# Editing a nanobody against NapD

The target is the NapD protein from Planctomycetota.

Target sequence: MPTSGLVITFESEISDRDELLRLLRADPMITVGVVQDNKCAIVLESDSKQQDREYWEWIRSLAGVADLQVAFIGFEEGPESEPPA

Starting nanobody, numbered sequentially along the chain: QVQLVESGGGSVQAGGSLRLSCAASGSTSSIYVMAWFRQAPGKGREGVAVIGGGRTYYDAVKGRFTISQDNAKNTLYLQMNSLKPEDTAMYYCAAKIGPSGRLDSLTEEDIDYWGQGTQVTVSS

Predicted starting complex, target first:
């Protein structure tokens, strides 16, 4: 299963950050990590690479989210998505 | 939090048409897909149509009902044509948060928010 480390940047004038965090914490595939200033680290453990991409698009579309950066994608011992070909 | 309010239900003769609407309010950007379900007397809720996640799905009513939504995705529609008495049911607007699970075979358990429903009655 793919594992992604993501950094969410909130809009600077968001008034409902706590609601956005509750929504993220409620998702079964998301673990919310450090929240500092206007940034939030999350770990996404989805069922497939396609579902990872659906999550990235969904998170980017949430009101209050200014940016989403992928910090890492975990392949070290898992189903290596490294294409040897 | 998301709130869903259906409208447009009513009584119609067989062969007629109705257009259902569902107004979504609250944290609507969190919605990943929206759907119509229906429940006939004495039966469970069954999915009718789903839209979102770049896809549109129809269940048992293909060819007669059309699901659509506006550009802001705050309003969901169900155009119901060629209505039959068997379409008589309470129709529910439904919303799913996030892309988890299987989107092509949604069940009641997959739904995060429900409207109160609007009654559609089709007489012979």
């Amino acid at each position: 299963m793919p594992t992604s480390g993501l950094v969410i940047t909130f809009e600077s004038e968001i008034s409902d950050r706590d609601e956005l965090l509750r929504l993220l914490r409620a998702d079964p595939m998301i673990t919310v990590g450090v929240v500092q200033d206007n940034k939030c680290a999350i770990v996404l453990e989805s069922d497939s690479k396609q579902q990872d991409r659906e999550y990235w698009e969904w998170i980017r579309s949430l009101a209050g989210v200014a940016d989403l950066q992928v910090a890492f994608i975990g392949f070290e011992e898992g189903p290596e998505s490294e294409p040897p070909a | 939090q998301v709130q869903l309010v259906e409208s447009g239900g009513g009584s119609v003769q067989a062969g007629g048409s109705l257009r259902l609407s569902c107004a979504a309010s609250g944290s609507t950007s969190s919605i990943y897909v929206m759907a119509w379900f229906r429940q006939a007397p004495g039966k469970g809720r069954e999915g009718v149509a789903v839209i979102g996640g770049g896809r549109t799905y129809y269940d048992a009513v293909k060819g007669r009902f059309t699901i659509s939504q506006d550009n802001a995705k705050n309003t969901l529609y169900l155009q119901m044509n060629s209505l039959k008495p068997e379409d008589t049911a309470m129709y529910y607007c439904a919303a799913k948060i996030g892309p988890s699970g299987r989107l092509d075979s949604l069940t009641e358990e997959d739904i995060d928010y429900w409207g109160q429903g609007t009654q559609v009655t089709v007489s012979s």

Every structure and outcome here is a computed prediction, and none rests on a binding experiment.

## S100V

The binder's S100, in CDR3, rests against P28 in a target loop. Changing it to valine gives a large predicted loss, and the variant cannot be placed reliably on the target. Valine removes a hydroxyl and branches close to the backbone, either of which may suit this spot poorly.

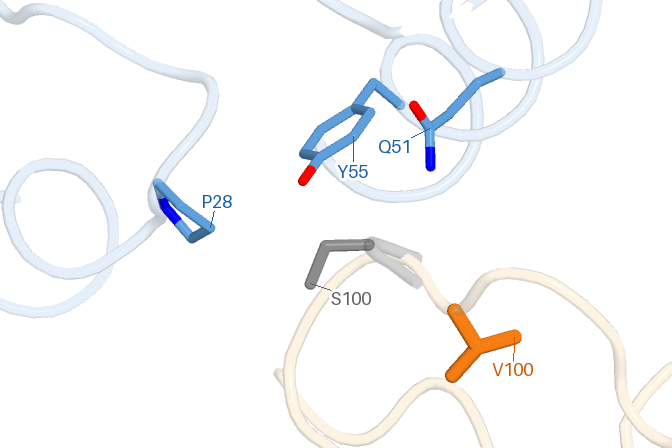
S100V overlaid on the earlier pose near target P28, Q51 and Y55, with the old side chain gray, the new one orange and target residues blue. Here and below, any dashes link polar atoms that lie close in one sampled model; a bond that most other predictions lack is treated as absent in the text.

## S30N/G53A/G98R

In CDR1, S30 hydrogen-bonds through its backbone to the target's W58. G53 in CDR2 has no lasting contact, and G98 in CDR3 grazes target D27 and W58. Together the edits are predicted to impair binding severely, leaving no trustworthy pose. All three add bulk, but their effects cannot be separated.

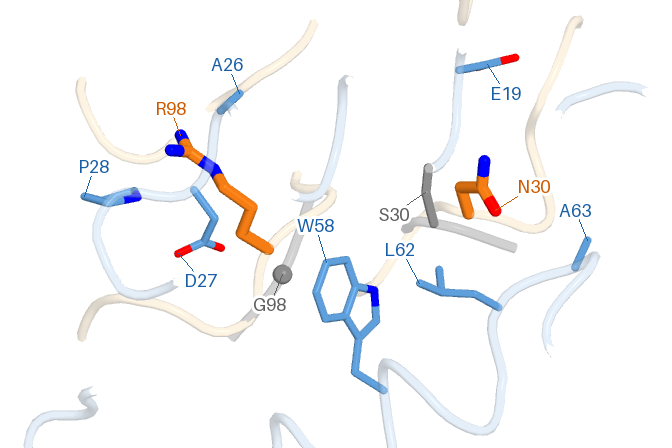
S30N and G98R with nearby target residues, including D27, W58 and L62.

## Y32H

The binder's Y32, in CDR1, lies against E54 and W58 on a target helix. Histidine brings a large predicted loss and an uncertain placement. Its smaller, more polar ring probably covers this surface less well.

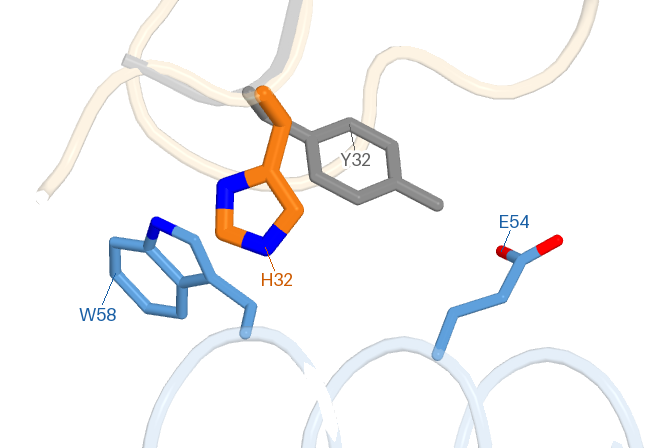
Y32H overlaid on the earlier pose beside target E54 and W58.

## S30N/G53A/D104T

S30 supplies the backbone bond to target W58, while the binder's G53 and D104 (CDR3) make no consistent contact. The predicted loss is large, with no dependable pose. Since S30N/G53A fares badly both with and without G98R, suspicion falls on that pair, though neither edit is isolated.

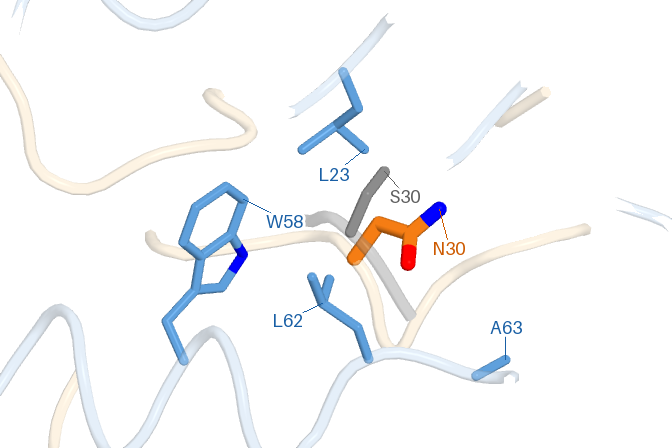
S30N near target L23, W58, L62 and A63.

## V33A

V33 follows Y32 in CDR1 and does not regularly touch the target. Trimming it to alanine is predicted to improve binding, and this variant becomes the working design. A33 stays clear of the target too, so its contacts do not explain the gain. It may let the neighboring loops settle differently.

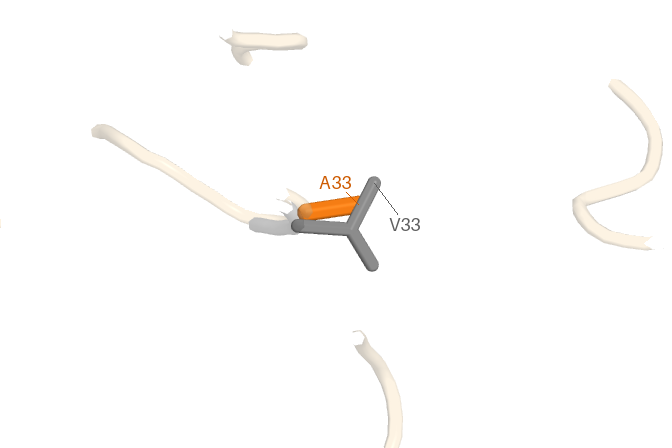
V33A, with no target residue close enough to draw.

## Y32H/G101H

In the working design, Y32 hydrogen-bonds to target E54 as well as lying against E54 and W58. G101 in CDR3 only brushes target Q51. The result is a predicted loss. H32 gives up E54 and scarcely reaches W58, while H101 still just brushes Q51. The shrunken contact at 32 is the likelier cause, in line with Y32H alone.

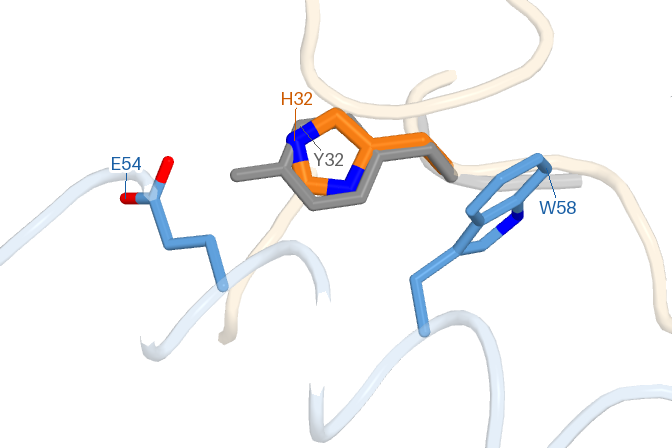
Y32H beside target E54 and W58.

## S30G

This edit removes the side chain of S30, whose backbone bonds to target W58. Predicted binding is essentially unchanged, and the working design keeps serine. G30 retains the bond, which needs no side chain. Elsewhere, the binder's S100 gains contact with M29 and G101 makes a backbone bond to Q51, while S29 loses its packing with L62 and A63, and Y32 its packing with E54. These shifts may roughly cancel.

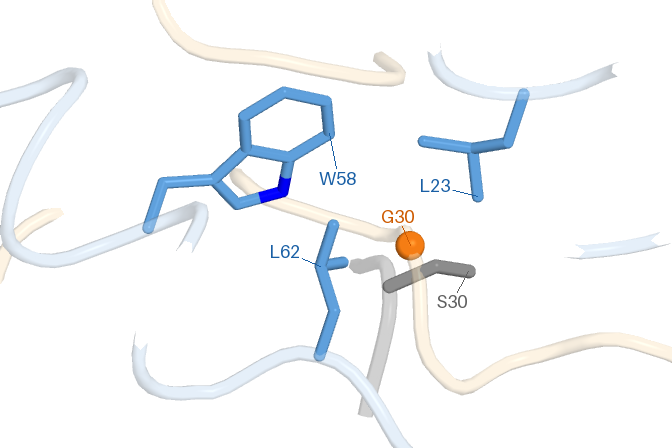
S30G near target L23, W58 and L62.

## S30N/I97S

S30 holds its backbone bond to target W58, and I97 in CDR3 lightly touches L23 and W58. This pair is predicted to impair binding greatly. The pose shifts: N30 meets L23 and L62 but loses the W58 bond, which the backbone of S97 now makes. The binder's S29 also slips off L62 and A63. New contacts apparently cannot make up for displacing CDR1.

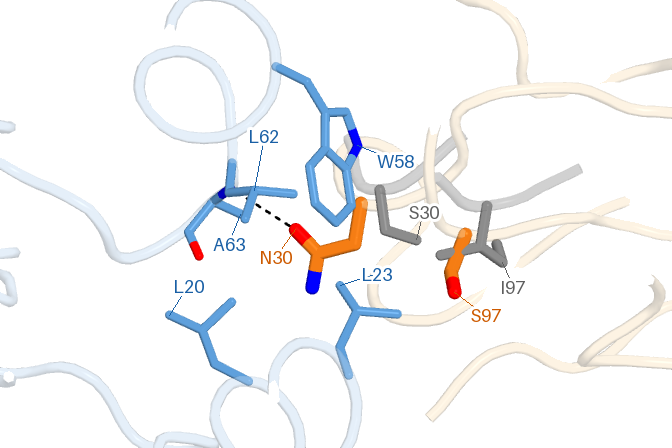
S30N and I97S with target L20, L23, W58, L62 and A63.

## S30G/Y32W

S30 bonds to target W58 through its backbone, and Y32 covers E54 and W58, with a hydrogen bond to E54. Here there is a predicted gain, and both edits join V33A in the working design.

G30 keeps the backbone bond. W32 drops the hydrogen bond but spreads across E54, E57 and W58, while the binder's S29 loses touch with L62. Because S30G alone was neutral, tryptophan probably supplies the gain. Its broad ring can cover both the target's aromatic W58 and the nonpolar stems of the glutamates, which seems to matter more than the tyrosine hydroxyl.

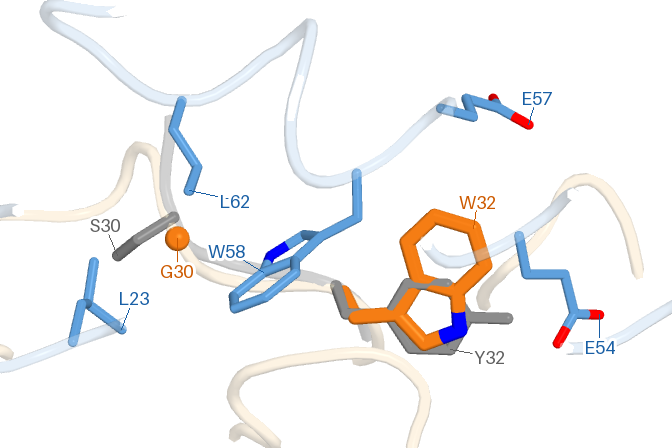
Y32W and S30G with target L23, E54, E57, W58 and L62.

## S29P/G30F/G101L

S29 in CDR1 touches target A63 and hydrogen-bonds to its backbone. The backbones of G30 and G101 bond to target W58 and Q51, respectively. A large predicted loss follows, without a credible pose. Proline removes the serine hydroxyl and constrains the loop, and phenylalanine may crowd position 30, but no single cause can be assigned.

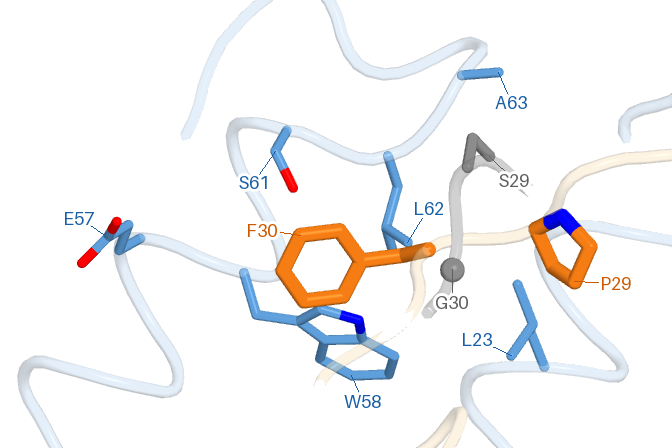
G30F and S29P overlaid on the earlier pose near target L23, W58, L62 and A63.

## I97W/G98E

The binder's I97 sits against target L23, and G98 skims D27 and W58. These edits are predicted to impair binding badly, and the complex has no reliable arrangement. Tryptophan may be too large here, or glutamate may put negative charge too near the acidic D27.

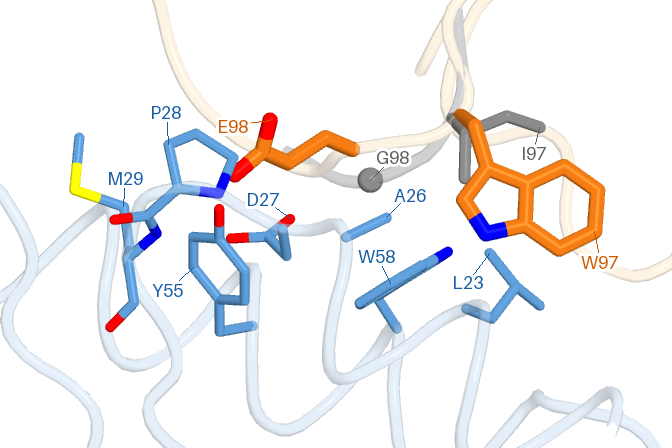
I97W and G98E overlaid on the earlier pose near target L23, D27 and W58.

## G98L/S100R/G101D

G98 lies just within reach of target D27 and W58. S100 touches P28 and now has a backbone bond to Y55, while the backbone of G101 bonds to Q51. The variant shows a large predicted loss and no settled pose. Adding bulk and charge over so short a stretch may distort CDR3.

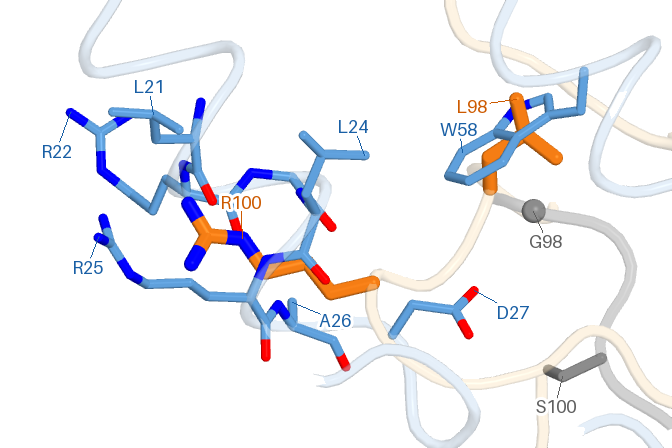
S100R and G98L overlaid on the earlier pose near target L23, D27 and W58.

## G98Y/P99L

Next to the lightly touching G98, the binder's P99 nestles against target E54, Y55 and W58 and makes a backbone bond to Q51. Replacing both is predicted to impair binding sharply, and the placement becomes uncertain. Glycine permits unusual backbone angles and proline restricts them, so the pair may shape a turn that fits the target helix.

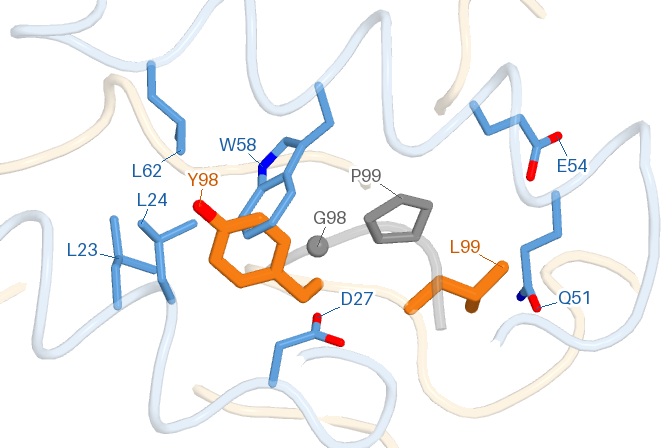
P99L and G98Y overlaid on the earlier pose near target D27, Q51, E54 and W58.

## W32G/G98N/S100N

W32 spans target E54, E57 and W58, G98 grazes D27 and W58, and S100 meets P28 and bonds to Y55. The predicted loss is large, and no convincing pose emerges. Removing the ring at 32 is a likely cause, and losing G98 may add to it. Little can be learned here about S100N itself.

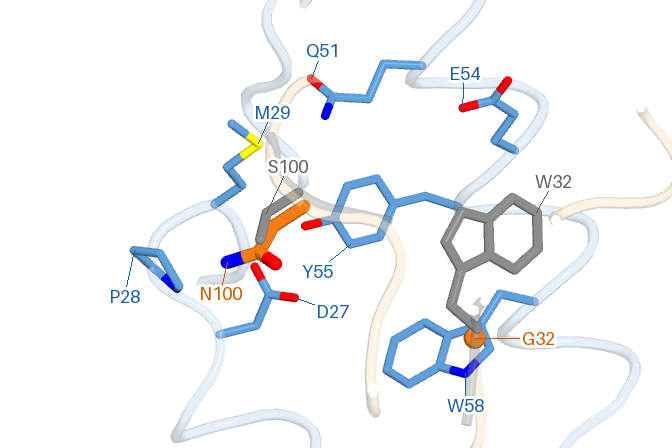
S100N and W32G with target residues including P28, E54, Y55 and W58.

## S29E/G98Y/P99T

S29 bonds to the backbone of target A63, G98 sits near D27 and W58, and P99 engages Q51, E54, Y55 and W58. Changing all three produces a large predicted loss with no dependable placement. The edits may disturb CDR1 and the CDR3 turn at once.

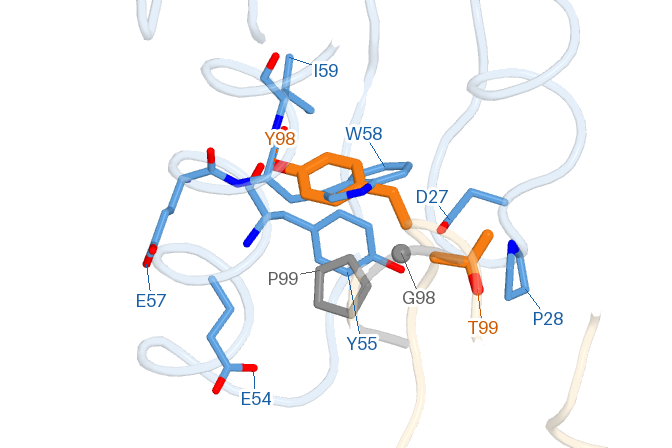
P99T and G98Y overlaid on the earlier pose near target D27, E54, Y55 and W58.

## S29Y/G30L

S29 touches and hydrogen-bonds to target A63, and the backbone of G30 bonds to W58. The two edits are predicted to impair binding substantially. Y29 lies against L62 and A63 but lacks the hydrogen bond, while L30 keeps the W58 bond and reaches L23. The extra hydrophobic contact may fail to repay the lost bond, or the larger side chains may fit awkwardly.

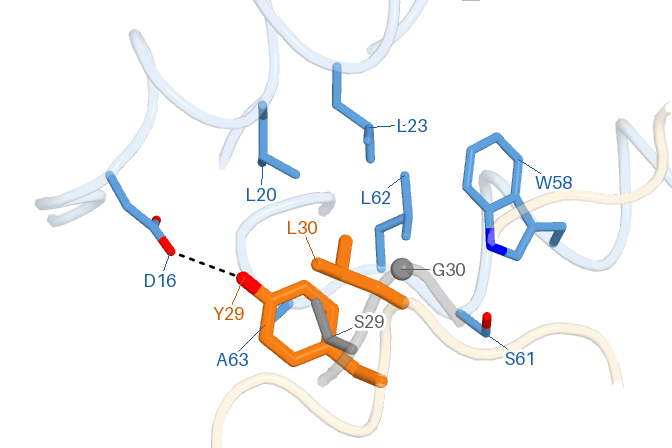
S29Y and G30L with target residues including L23, W58, L62 and A63.

## G30A/S100N/G101I

The backbones of G30, S100 and G101 bond to target W58, Y55 and Q51, respectively, and S100 also touches P28. This combination is predicted to improve binding, and all three edits enter the working design.

A30 keeps the W58 bond and adds contact with L23. N100 loses the Y55 bond but lies against both P28 and M29, and I101 loses its bond and only grazes Q51. Elsewhere, the binder's S29 regains L62 and I97 lets go of L23. A snug methyl at 30 and wider coverage of the target loop could both help, but no edit can be credited individually.

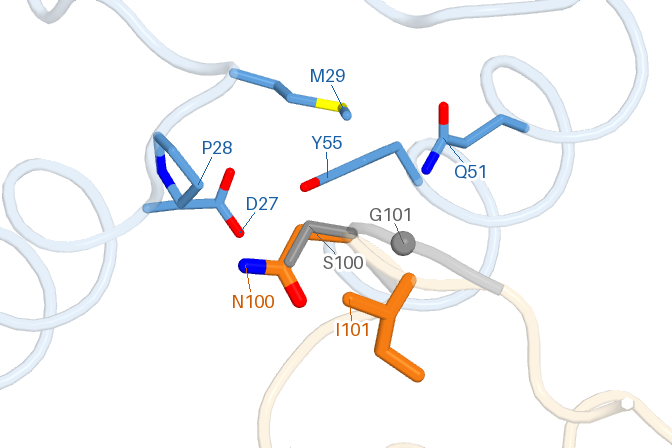
S100N and G101I with target D27, P28, M29, Q51 and Y55.

## S29E

S29 now rests against target L62 and A63, with its hydrogen bond to the A63 backbone. Glutamate alone causes a large predicted loss and leaves the pose unresolved. A long, charged side chain probably cannot reproduce serine's short-range bond beside these nonpolar residues.

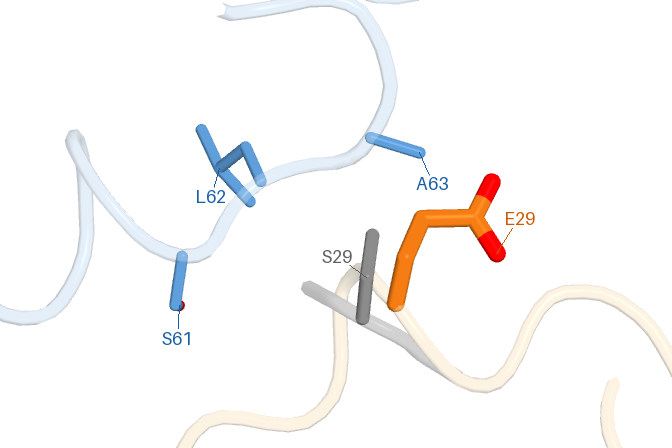
S29E near target S61, L62 and A63.

## S29I

The same serine, touching target L62 and bonded to A63, becomes isoleucine. Binding is predicted to be strongly impaired. I29 contacts S61 and A63 but loses L62 and the hydrogen bond, and the binder's A30 comes away from L23. Every replacement tried at 29 accompanies a loss, which suggests that serine's small size and hydroxyl help seat CDR1.

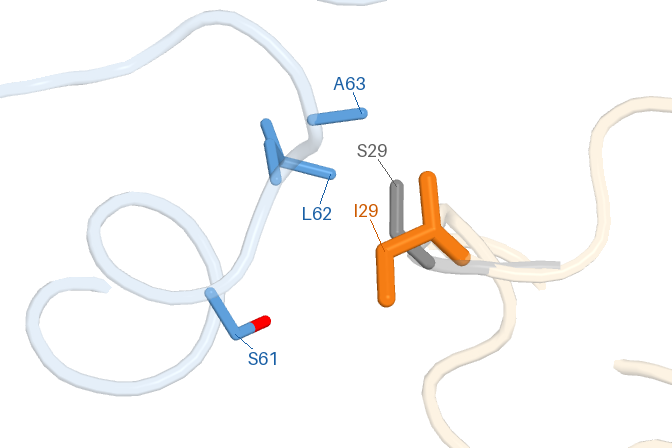
S29I near target S61, L62 and A63.

## What NapD wants from a binder

The best design overall carries S30A/Y32W/V33A/S100N/G101I. It shows a large predicted gain over the start, and its interface is modelled with confidence.

Final sequence: QVQLVESGGGSVQAGGSLRLSCAASGSTSAIWAMAWFRQAPGKGREGVAVIGGGRTYYDAVKGRFTISQDNAKNTLYLQMNSLKPEDTAMYYCAAKIGPNIRLDSLTEEDIDYWGQGTQVTVSS

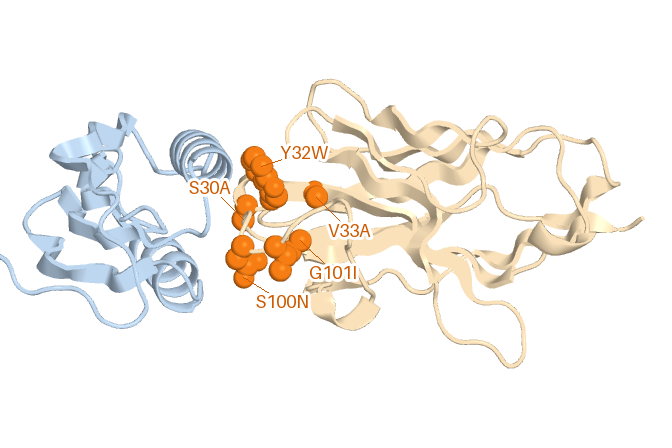
The final complex, with the target pale blue, the binder pale orange and the side chains that differ from the start as orange spheres.

The predictions favor a binder that surrounds the target's W58 with CDR1 and CDR3. In CDR1, they favor serine at 29 to bond to the backbone of target A63, a small residue at 30 whose backbone bonds to W58, and a large aromatic at 32, preferably tryptophan, across E54, E57 and W58. Alanine is preferred to valine at 33, although it makes no steady contact.

In CDR3, the favored design keeps G98 and P99, with the proline against target E54, Y55 and W58 and its backbone bonded to Q51. The evidence is less direct here, because neither was changed alone. Position 100 accepts the small polar residues serine and asparagine beside target P28, and isoleucine is tolerated at 101 in the final combination.

The predictions argue against replacing S29, shrinking the ring at 32 or putting valine at 100. From combined edits only, they also discourage side chains larger than serine at 30 and changes to the G98 and P99 pair.